# Side-chain requirements of a nanobody designed against RAD1

The starting design was a 115-residue nanobody (VHH) modelled against the RAD1 homolog from Euacanthomorphacea. Its three complementarity-determining regions (CDRs) lay across a group of target strands and the adjoining loops. All structures and outcomes described here were computed, and none was measured experimentally.

Target sequence: MPLSTQSQADDEQYVLVASLDNARNLSNILKAITFKDHAIFSATPNGLKVTVEDSKCLQANAFIQAEIFQEFTIRDDLVGFQVNLTVLLDCLNIFGGSTVPGVSTALRMCYKGYGYPLTLFLEEGGVVTVVNIWKFWKCSL

Starting nanobody sequence: EVQLVESGGGLVQAGESLRLSCAASGSLDHIFRMGWYRQPPGKQREGVAAIFSVDVPLYAESVKGRFAISKANAKNTVYLQMNSLRPEDTAVYYCKVEDDDDEYWGQGTQVTVSS

Predicted complex (target, then binder):
Amino acid sequence: MPLSTQSQADDEQYVLVASLDNARNLSNILKAITFKDHAIFSATPNGLKVTVEDSKCLQANAFIQAEIFQEFTIRDDLVGFQVNLTVLLDCLNIFGGSTVPGVSTALRMCYKGYGYPLTLFLEEGGVVTVVNIWKFWKCSL
Amino acid sequence: EVQLVESGGGLVQAGESLRLSCAASGSLDHIFRMGWYRQPPGKQREGVAAIFSVDVPLYAESVKGRFAISKANAKNTVYLQMNSLRPEDTAVYYCKVEDDDDEYWGQGTQVTVSS
Repeated sequence: MPLSTQSQADDEQYVLVASLDNARNLSNILKAITFKDHAIFSATPNGLKVTVEDSKCLQANAFIQAEIFQEFTIRDDLVGFQVNLTVLLDCLNIFGGSTVPGVSTALRMCYKGYGYPLTLFLEEGGVVTVVNIWKFWKCSL
Repeated sequence: EVQLVESGGGLVQAGESLRLSCAASGSLDHIFRMGWYRQPPGKQREGVAAIFSVDVPLYAESVKGRFAISKANAKNTVYLQMNSLRPEDTAVYYCKVEDDDDEYWGQGTQVTVSS
């Protein structure tokens, strides 16, 4: 079995794959609703909804249509998970963010299902970083 | 103080159904997620199903399509409808309630699925 086949088999284990050419498209949206650390991500074939709640008095929702992503593949009718937004925002800015036009961080966000971390593949200037985010922020690097 | 009252367990034959319920009471803050875990004989506790405050459900792959989680709005109660039960579903089932800071566990209810 060639090594490239093993890599594609790992991709086939994901229940959600979403990619963006510019991670700032996601991070700018998330910054607008980060009044709490914990968020609920819920994905359907139509797109990704991010929900942040503060007690019983405030709820914010952001919806990103599937057509906005360069890749948006989902193998269930509904995929849900929770994310620490502070951790996610730090990961999305791992290359420090560039103000130079035409320089951006590409993102591929992958999830295997309940009990697995959210995996981020981040690339800028030929450098690729892979980050796993667990439900419990204390387990992050 | 928070109290979780579980009910609905029992002994059934393979292919039959059971409905578990768990009512949460006491000094609960914002409930973020409610769910069910199970501990099969001789194994570690594993997640079965959960539902977020915004009615987004999660299921372990082994129960997808057979189990359905739901909750009652005003009663802080979560339900697990277990259909097409199999002997490997035999376990002690625990309710879990999570608010922003803490998690609370029920005492467990036995579900036994015979041949």

Numbering is sequential along each chain, and residues belong to the nanobody unless marked as the target's. In CDR2, Phe52 rested on target Ile40, Phe81 and Gln82, while Leu58 lay against target Gly80 and Tyr114. His30 and Ser53 hydrogen-bonded to target Glu53, and Arg33 and Lys96 sat near target Lys135. Each round mutated the best design so far, termed the working design.

## 1. Positions 33 and 52

The variant with glutamate in place of Arg33 and tyrosine in place of Phe52 showed improved predicted binding. In CDR1, Glu33 kept the hydrogen bond to target Gln82 and replaced a like-charge pairing with a salt bridge to target Lys135. Tyr52 preserved the ring's packing, reached target Gly80 and hydrogen-bonded to the backbone of target Gln82. Either mutation could have helped, and both were carried forward.

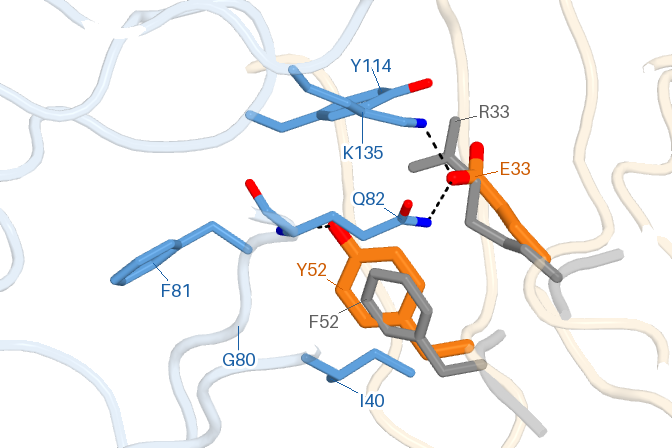
Tyrosine in place of Phe52 and glutamate in place of Arg33 near target Gln82 and Lys135, with old side chains gray, new ones orange and target residues blue. Only one of the repeated predictions is pictured each time, with dashes for its possible hydrogen bonds; the description keeps to bonds found in a majority of the models.

## 2. Positions 30 and 54

Applied to the working design, tyrosine in place of His30 and threonine in place of Val54 were predicted to disfavor binding. Tyr30 still engaged target Glu53 and Ser55, and Thr54 still rested on target Ile40 and Thr51, so the contacts did not explain the loss.

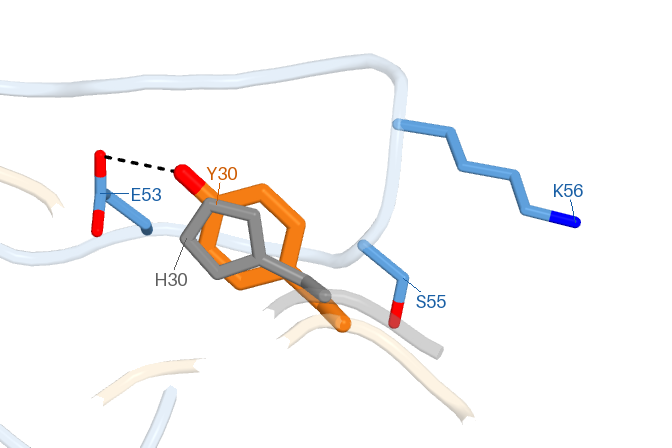
Tyrosine in place of His30 beside target Glu53 and Ser55.

## 3. Positions 32 and 56

Between the working design and a variant with tyrosine in place of both Phe32 and Val56, the former was by far the better predicted binder. Tyr32 added a hydrogen bond to the backbone of target Glu53, and Tyr56 reached target Ser42, but Tyr52 lost its bond to the target backbone. The larger side chains may have disturbed the seating of CDR2.

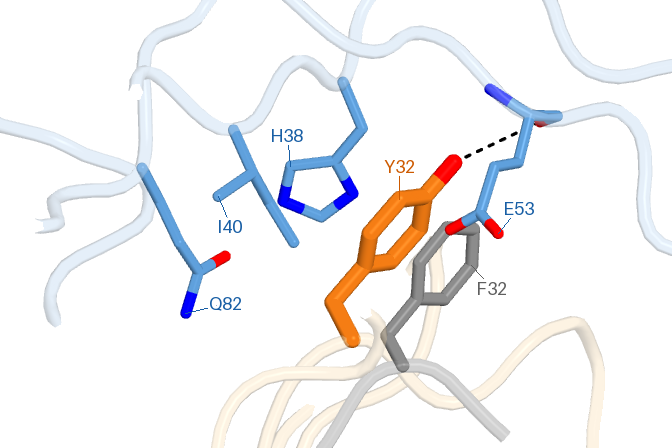
Tyrosine in place of Phe32 near target His38 and Glu53.

## 4. Positions 32 and 56

The variant with tryptophan in place of Phe32 and asparagine in place of Val56 showed greatly reduced predicted binding. The original residues had rested on target His38 and Leu78, respectively. The variant could not be placed reliably, leaving its contacts unknown.

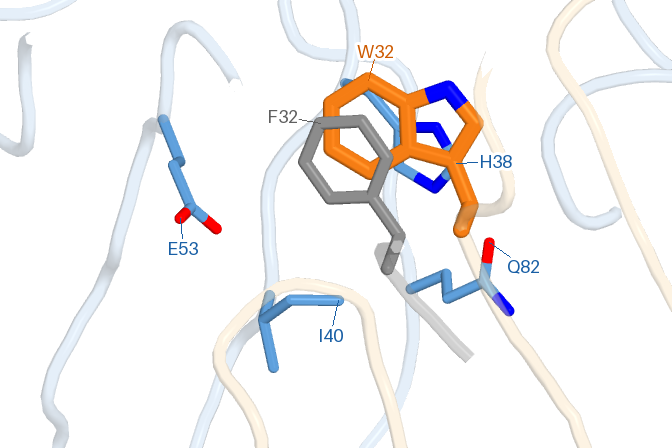
Tryptophan in place of Phe32, shown with target His38 and Ile40.

## 5. Positions 59, 96 and 100

Together, lysine in place of Tyr59, leucine in place of Lys96 and threonine in place of Asp100 disfavored modelled binding. Position 59 still only grazed target Tyr114. In CDR3, Leu96 removed a like charge near target Lys135, but Thr100 gave up a hydrogen bond to target Ser55, which may have outweighed that relief.

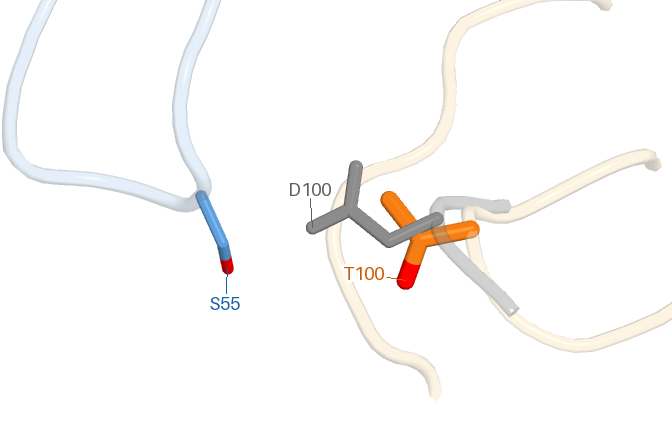
Threonine in place of Asp100 near target Ser55.

## 6. Positions 29 and 52

With threonine in place of Asp29 and glutamine in place of Tyr52, the variant was a poorer predicted binder than the working design. Position 29 lost only a marginal contact with target Ser55. Gln52 lost both the packing on target Gly80 and the bond to the backbone of target Gln82, suggesting that a flexible amide fitted this strand less well than a ring.

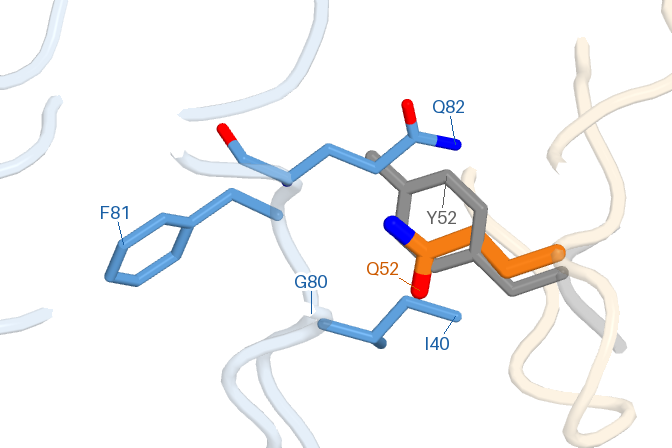
Glutamine in place of Tyr52 beside target Ile40, Phe81 and Gln82.

## 7. Positions 29 and 98

The variant with tyrosine in place of Asp29 and serine in place of Glu98 showed reduced predicted binding. Neither new residue made a lasting contact, and the salt bridge from Glu98 to target Lys135 disappeared, a plausible cost of removing the negative charge.

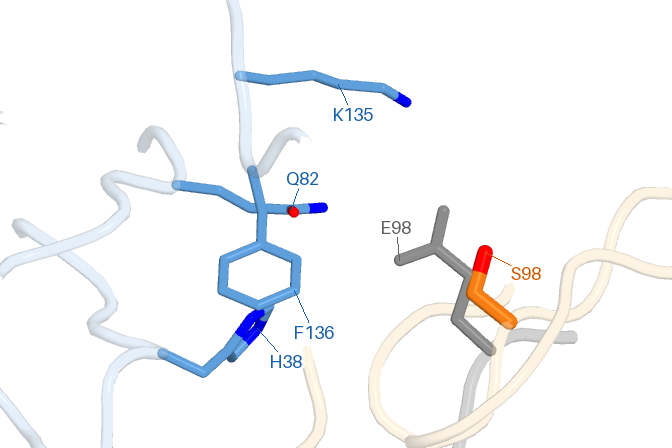
Serine in place of Glu98 near target His38, Gln82 and Lys135.

## 8. Positions 33 and 55

Glutamine in place of Glu33 and alanine in place of Asp55 were predicted to disfavor binding strongly. Gln33 made a hydrogen bond to target Lys135 instead of a salt bridge and lost its bond to target Gln82. Position 55 had no stable contact before or after, which pointed toward position 33 without isolating it.

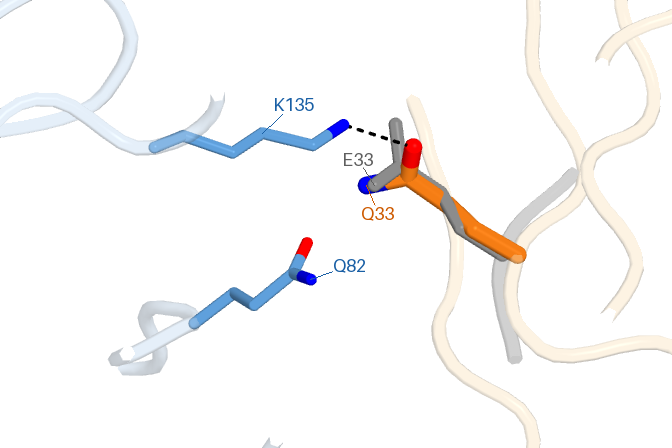
Glutamine in place of Glu33 beside target Gln82 and Lys135.

## 9. Positions 52 and 55

Of the working design and a variant with threonine in place of Tyr52 and histidine in place of Asp55, the better predicted binder was the working design. Thr52 retained only the contact with target Ile40, apparently being too short to cover the neighboring strand. His55, like the aspartate, found no steady partner.

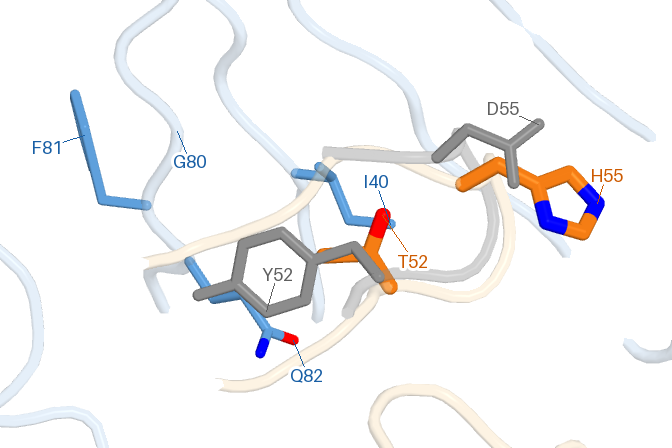
Threonine in place of Tyr52 and histidine in place of Asp55, shown with target Ile40 and Gln82.

## 10. Positions 52, 56 and 100

The variant with glutamine in place of Tyr52, phenylalanine in place of Val56 and asparagine in place of Asp100 showed much weaker predicted binding. All three original residues had touched the target, but no dependable arrangement emerged for the variant, so the cause remained unresolved.

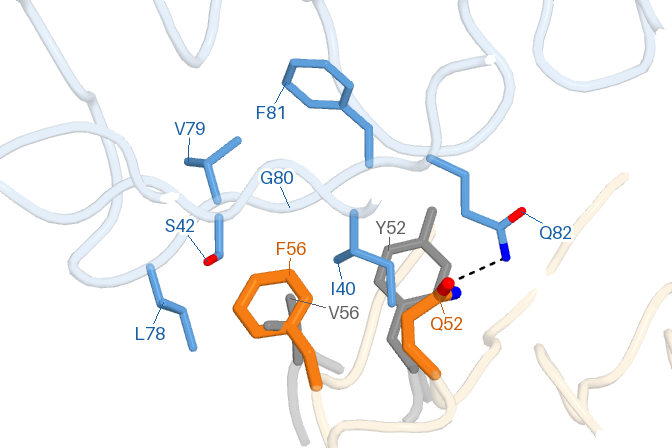
Glutamine in place of Tyr52 and phenylalanine in place of Val56, shown with target Ile40, Leu78 and Gln82.

## 11. Positions 53 and 58

Tyrosine in place of both Ser53 and Leu58 strongly disfavored computed binding. Tyr53 exchanged a hydrogen bond to target Glu53 for packing on target Ile40, Thr51 and Glu53. Tyr58 kept contact with target Tyr114 but lost target Gly80. Either ring may have been too bulky for its site.

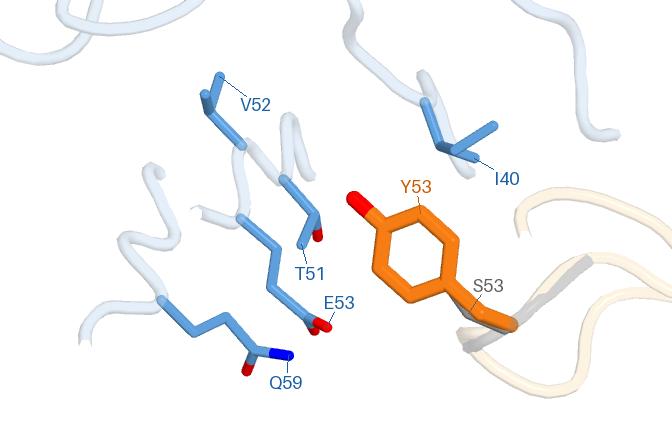
Tyrosine in place of Ser53 beside target Ile40, Thr51 and Glu53.

## 12. Positions 56 and 100

Compared with a variant carrying threonine in place of Val56 and serine in place of Asp100, the working design remained the better predicted binder. Thr56 gained a hydrogen bond to target Ser42, but Ser100 lost the one to target Ser55, and Val54 left target Ile40. The gain apparently did not cover these losses.

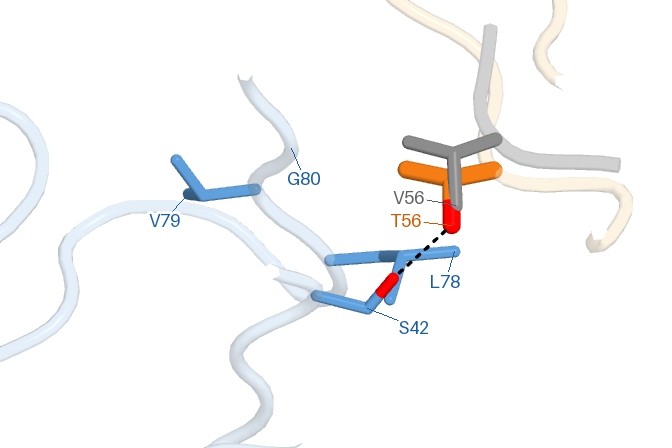
Threonine in place of Val56 beside target Ser42 and Leu78.

## 13. Positions 58 and 103

The variant with aspartate in place of both Leu58 and Glu103 showed greatly improved predicted binding. Asp58 kept the leucine's packing partners and added hydrogen bonds to target Tyr111 and the backbone of target Tyr114, suggesting that this site offered donors a hydrocarbon could not use. Glu33 and framework Tyr37 also gained contacts with target Tyr114, although Tyr52 lost its bond to the target backbone. Position 103, previously without a partner, only brushed target Lys138. Asp58 therefore seemed the likelier contributor, but it was not tested alone. Both mutations entered the working design.

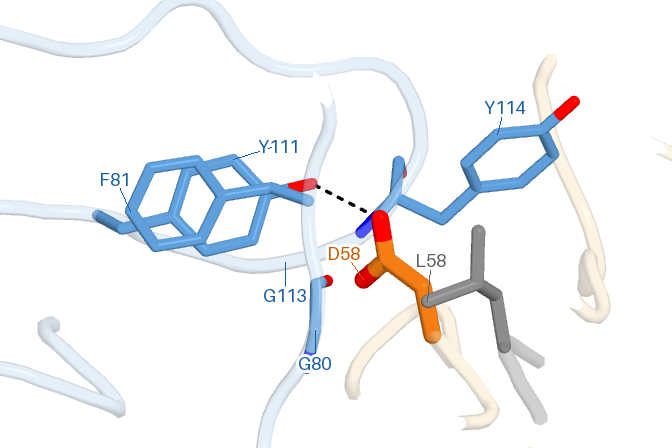
Aspartate in place of Leu58 beside target Gly80, Tyr111 and Tyr114.

## 14. Positions 33, 58 and 59

Histidine in place of both Glu33 and Asp58, with phenylalanine in place of Tyr59, was predicted to disfavor binding strongly. His33 lost the salt bridge to target Lys135, His58 lost the hydrogen bonds to target Tyr111 and Tyr114, and Phe59 no longer made a backbone-to-backbone bond with target Tyr114. Histidine, larger and mostly neutral, appeared a poor substitute for these carboxylates.

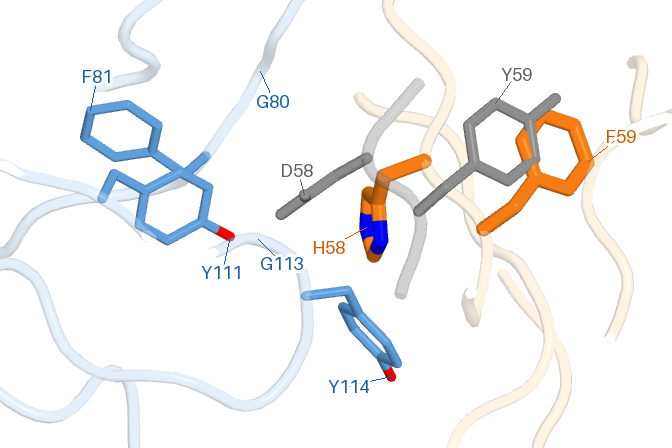
Histidine in place of Asp58 and phenylalanine in place of Tyr59 near target Tyr111 and Tyr114.

## 15. Positions 52 and 100

Between the working design and a variant with glycine in place of Tyr52 and glutamate in place of Asp100, the former was much the better predicted binder. Glycine surrendered all of the ring's packing and probably loosened CDR2, while Glu100 did not retain the hydrogen bond to target Ser55.

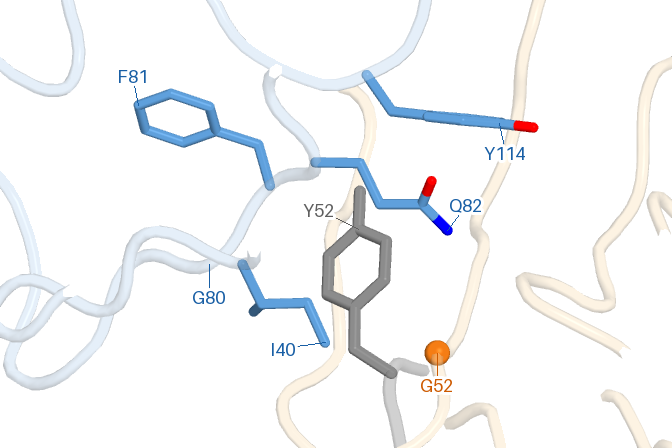
Glycine in place of Tyr52 near target Ile40, Gly80, Phe81 and Gln82.

## 16. Positions 54, 96 and 100

The variant with threonine in place of Val54, aspartate in place of Lys96 and glutamate in place of Asp100 showed improved predicted binding. Thr54 packed as valine had. Asp96 removed the like charge near target Lys135 and formed a salt bridge with target Lys138, while Glu100 paired with target Lys36 and kept the bond to target Ser55. Thr54 and Glu100 had each appeared in a poorer variant, so the charge reversal at 96 was a plausible but unproven explanation. All three were retained.

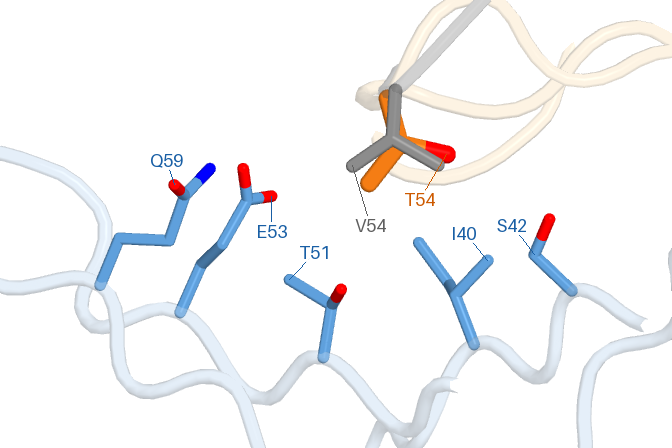
Threonine in place of Val54 beside target Ile40 and Thr51.

## 17. Positions 52 and 53

Applied to the working design, leucine in place of Tyr52 and lysine in place of Ser53 strongly disfavored predicted binding. Lys53 turned a hydrogen bond with target Glu53 into a salt bridge, but Leu52 lost target Gln82, and Thr54, Val56 and Pro57 each lost packing. The new ion pair seemingly could not offset a poorer fit along CDR2.

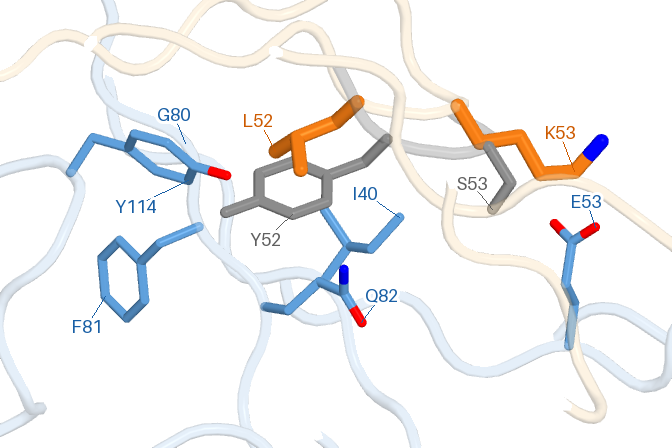
Leucine in place of Tyr52 and lysine in place of Ser53 near target Ile40, Glu53 and Gln82.

## The final design and the target's preferences

The best design came from round 16 and was predicted to bind far better than the start. It carried Glu33, Tyr52, Thr54, Asp58, Asp96, Glu100 and Asp103.

Final nanobody sequence: EVQLVESGGGLVQAGESLRLSCAASGSLDHIFEMGWYRQPPGKQREGVAAIYSTDVPDYAESVKGRFAISKANAKNTVYLQMNSLRPEDTAVYYCDVEDEDDDYWGQGTQVTVSS

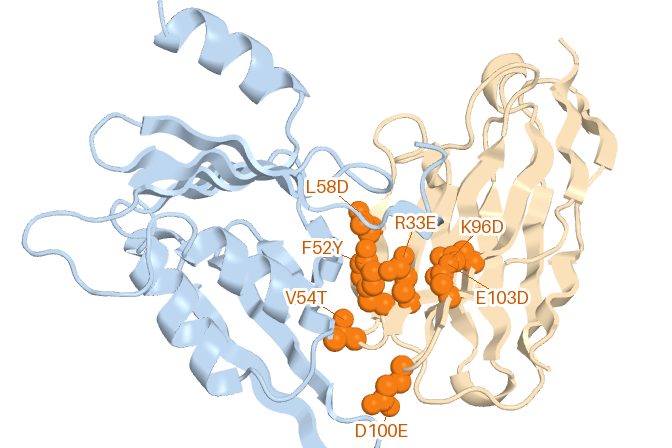
The final complex, with the target pale blue, the nanobody pale orange and side chains that differ from the start as orange spheres.

Because mutations were always made in groups, preferences at single positions remained inferences. The predictions favored acidic side chains facing the target's lysines: Glu33 and Glu98 paired with target Lys135 and Lys138, Asp96 and Asp103 with target Lys138, and Glu100 with target Lys36. In CDR2, they favored an aromatic ring at 52, covering target Ile40 and the target strand from Gly80 to Gln82, and compact residues at 53, 54 and 56. At 58 they favored a short carboxylate able to hydrogen-bond to target Tyr111 and the backbone of target Tyr114.

The predictions disfavored variants that removed the ring at 52, neutralized 33, 58 or 98, or placed bulkier residues at 32, 53 or 56. An added hydrogen bond or salt bridge was often insufficient when neighboring CDR2 contacts were lost.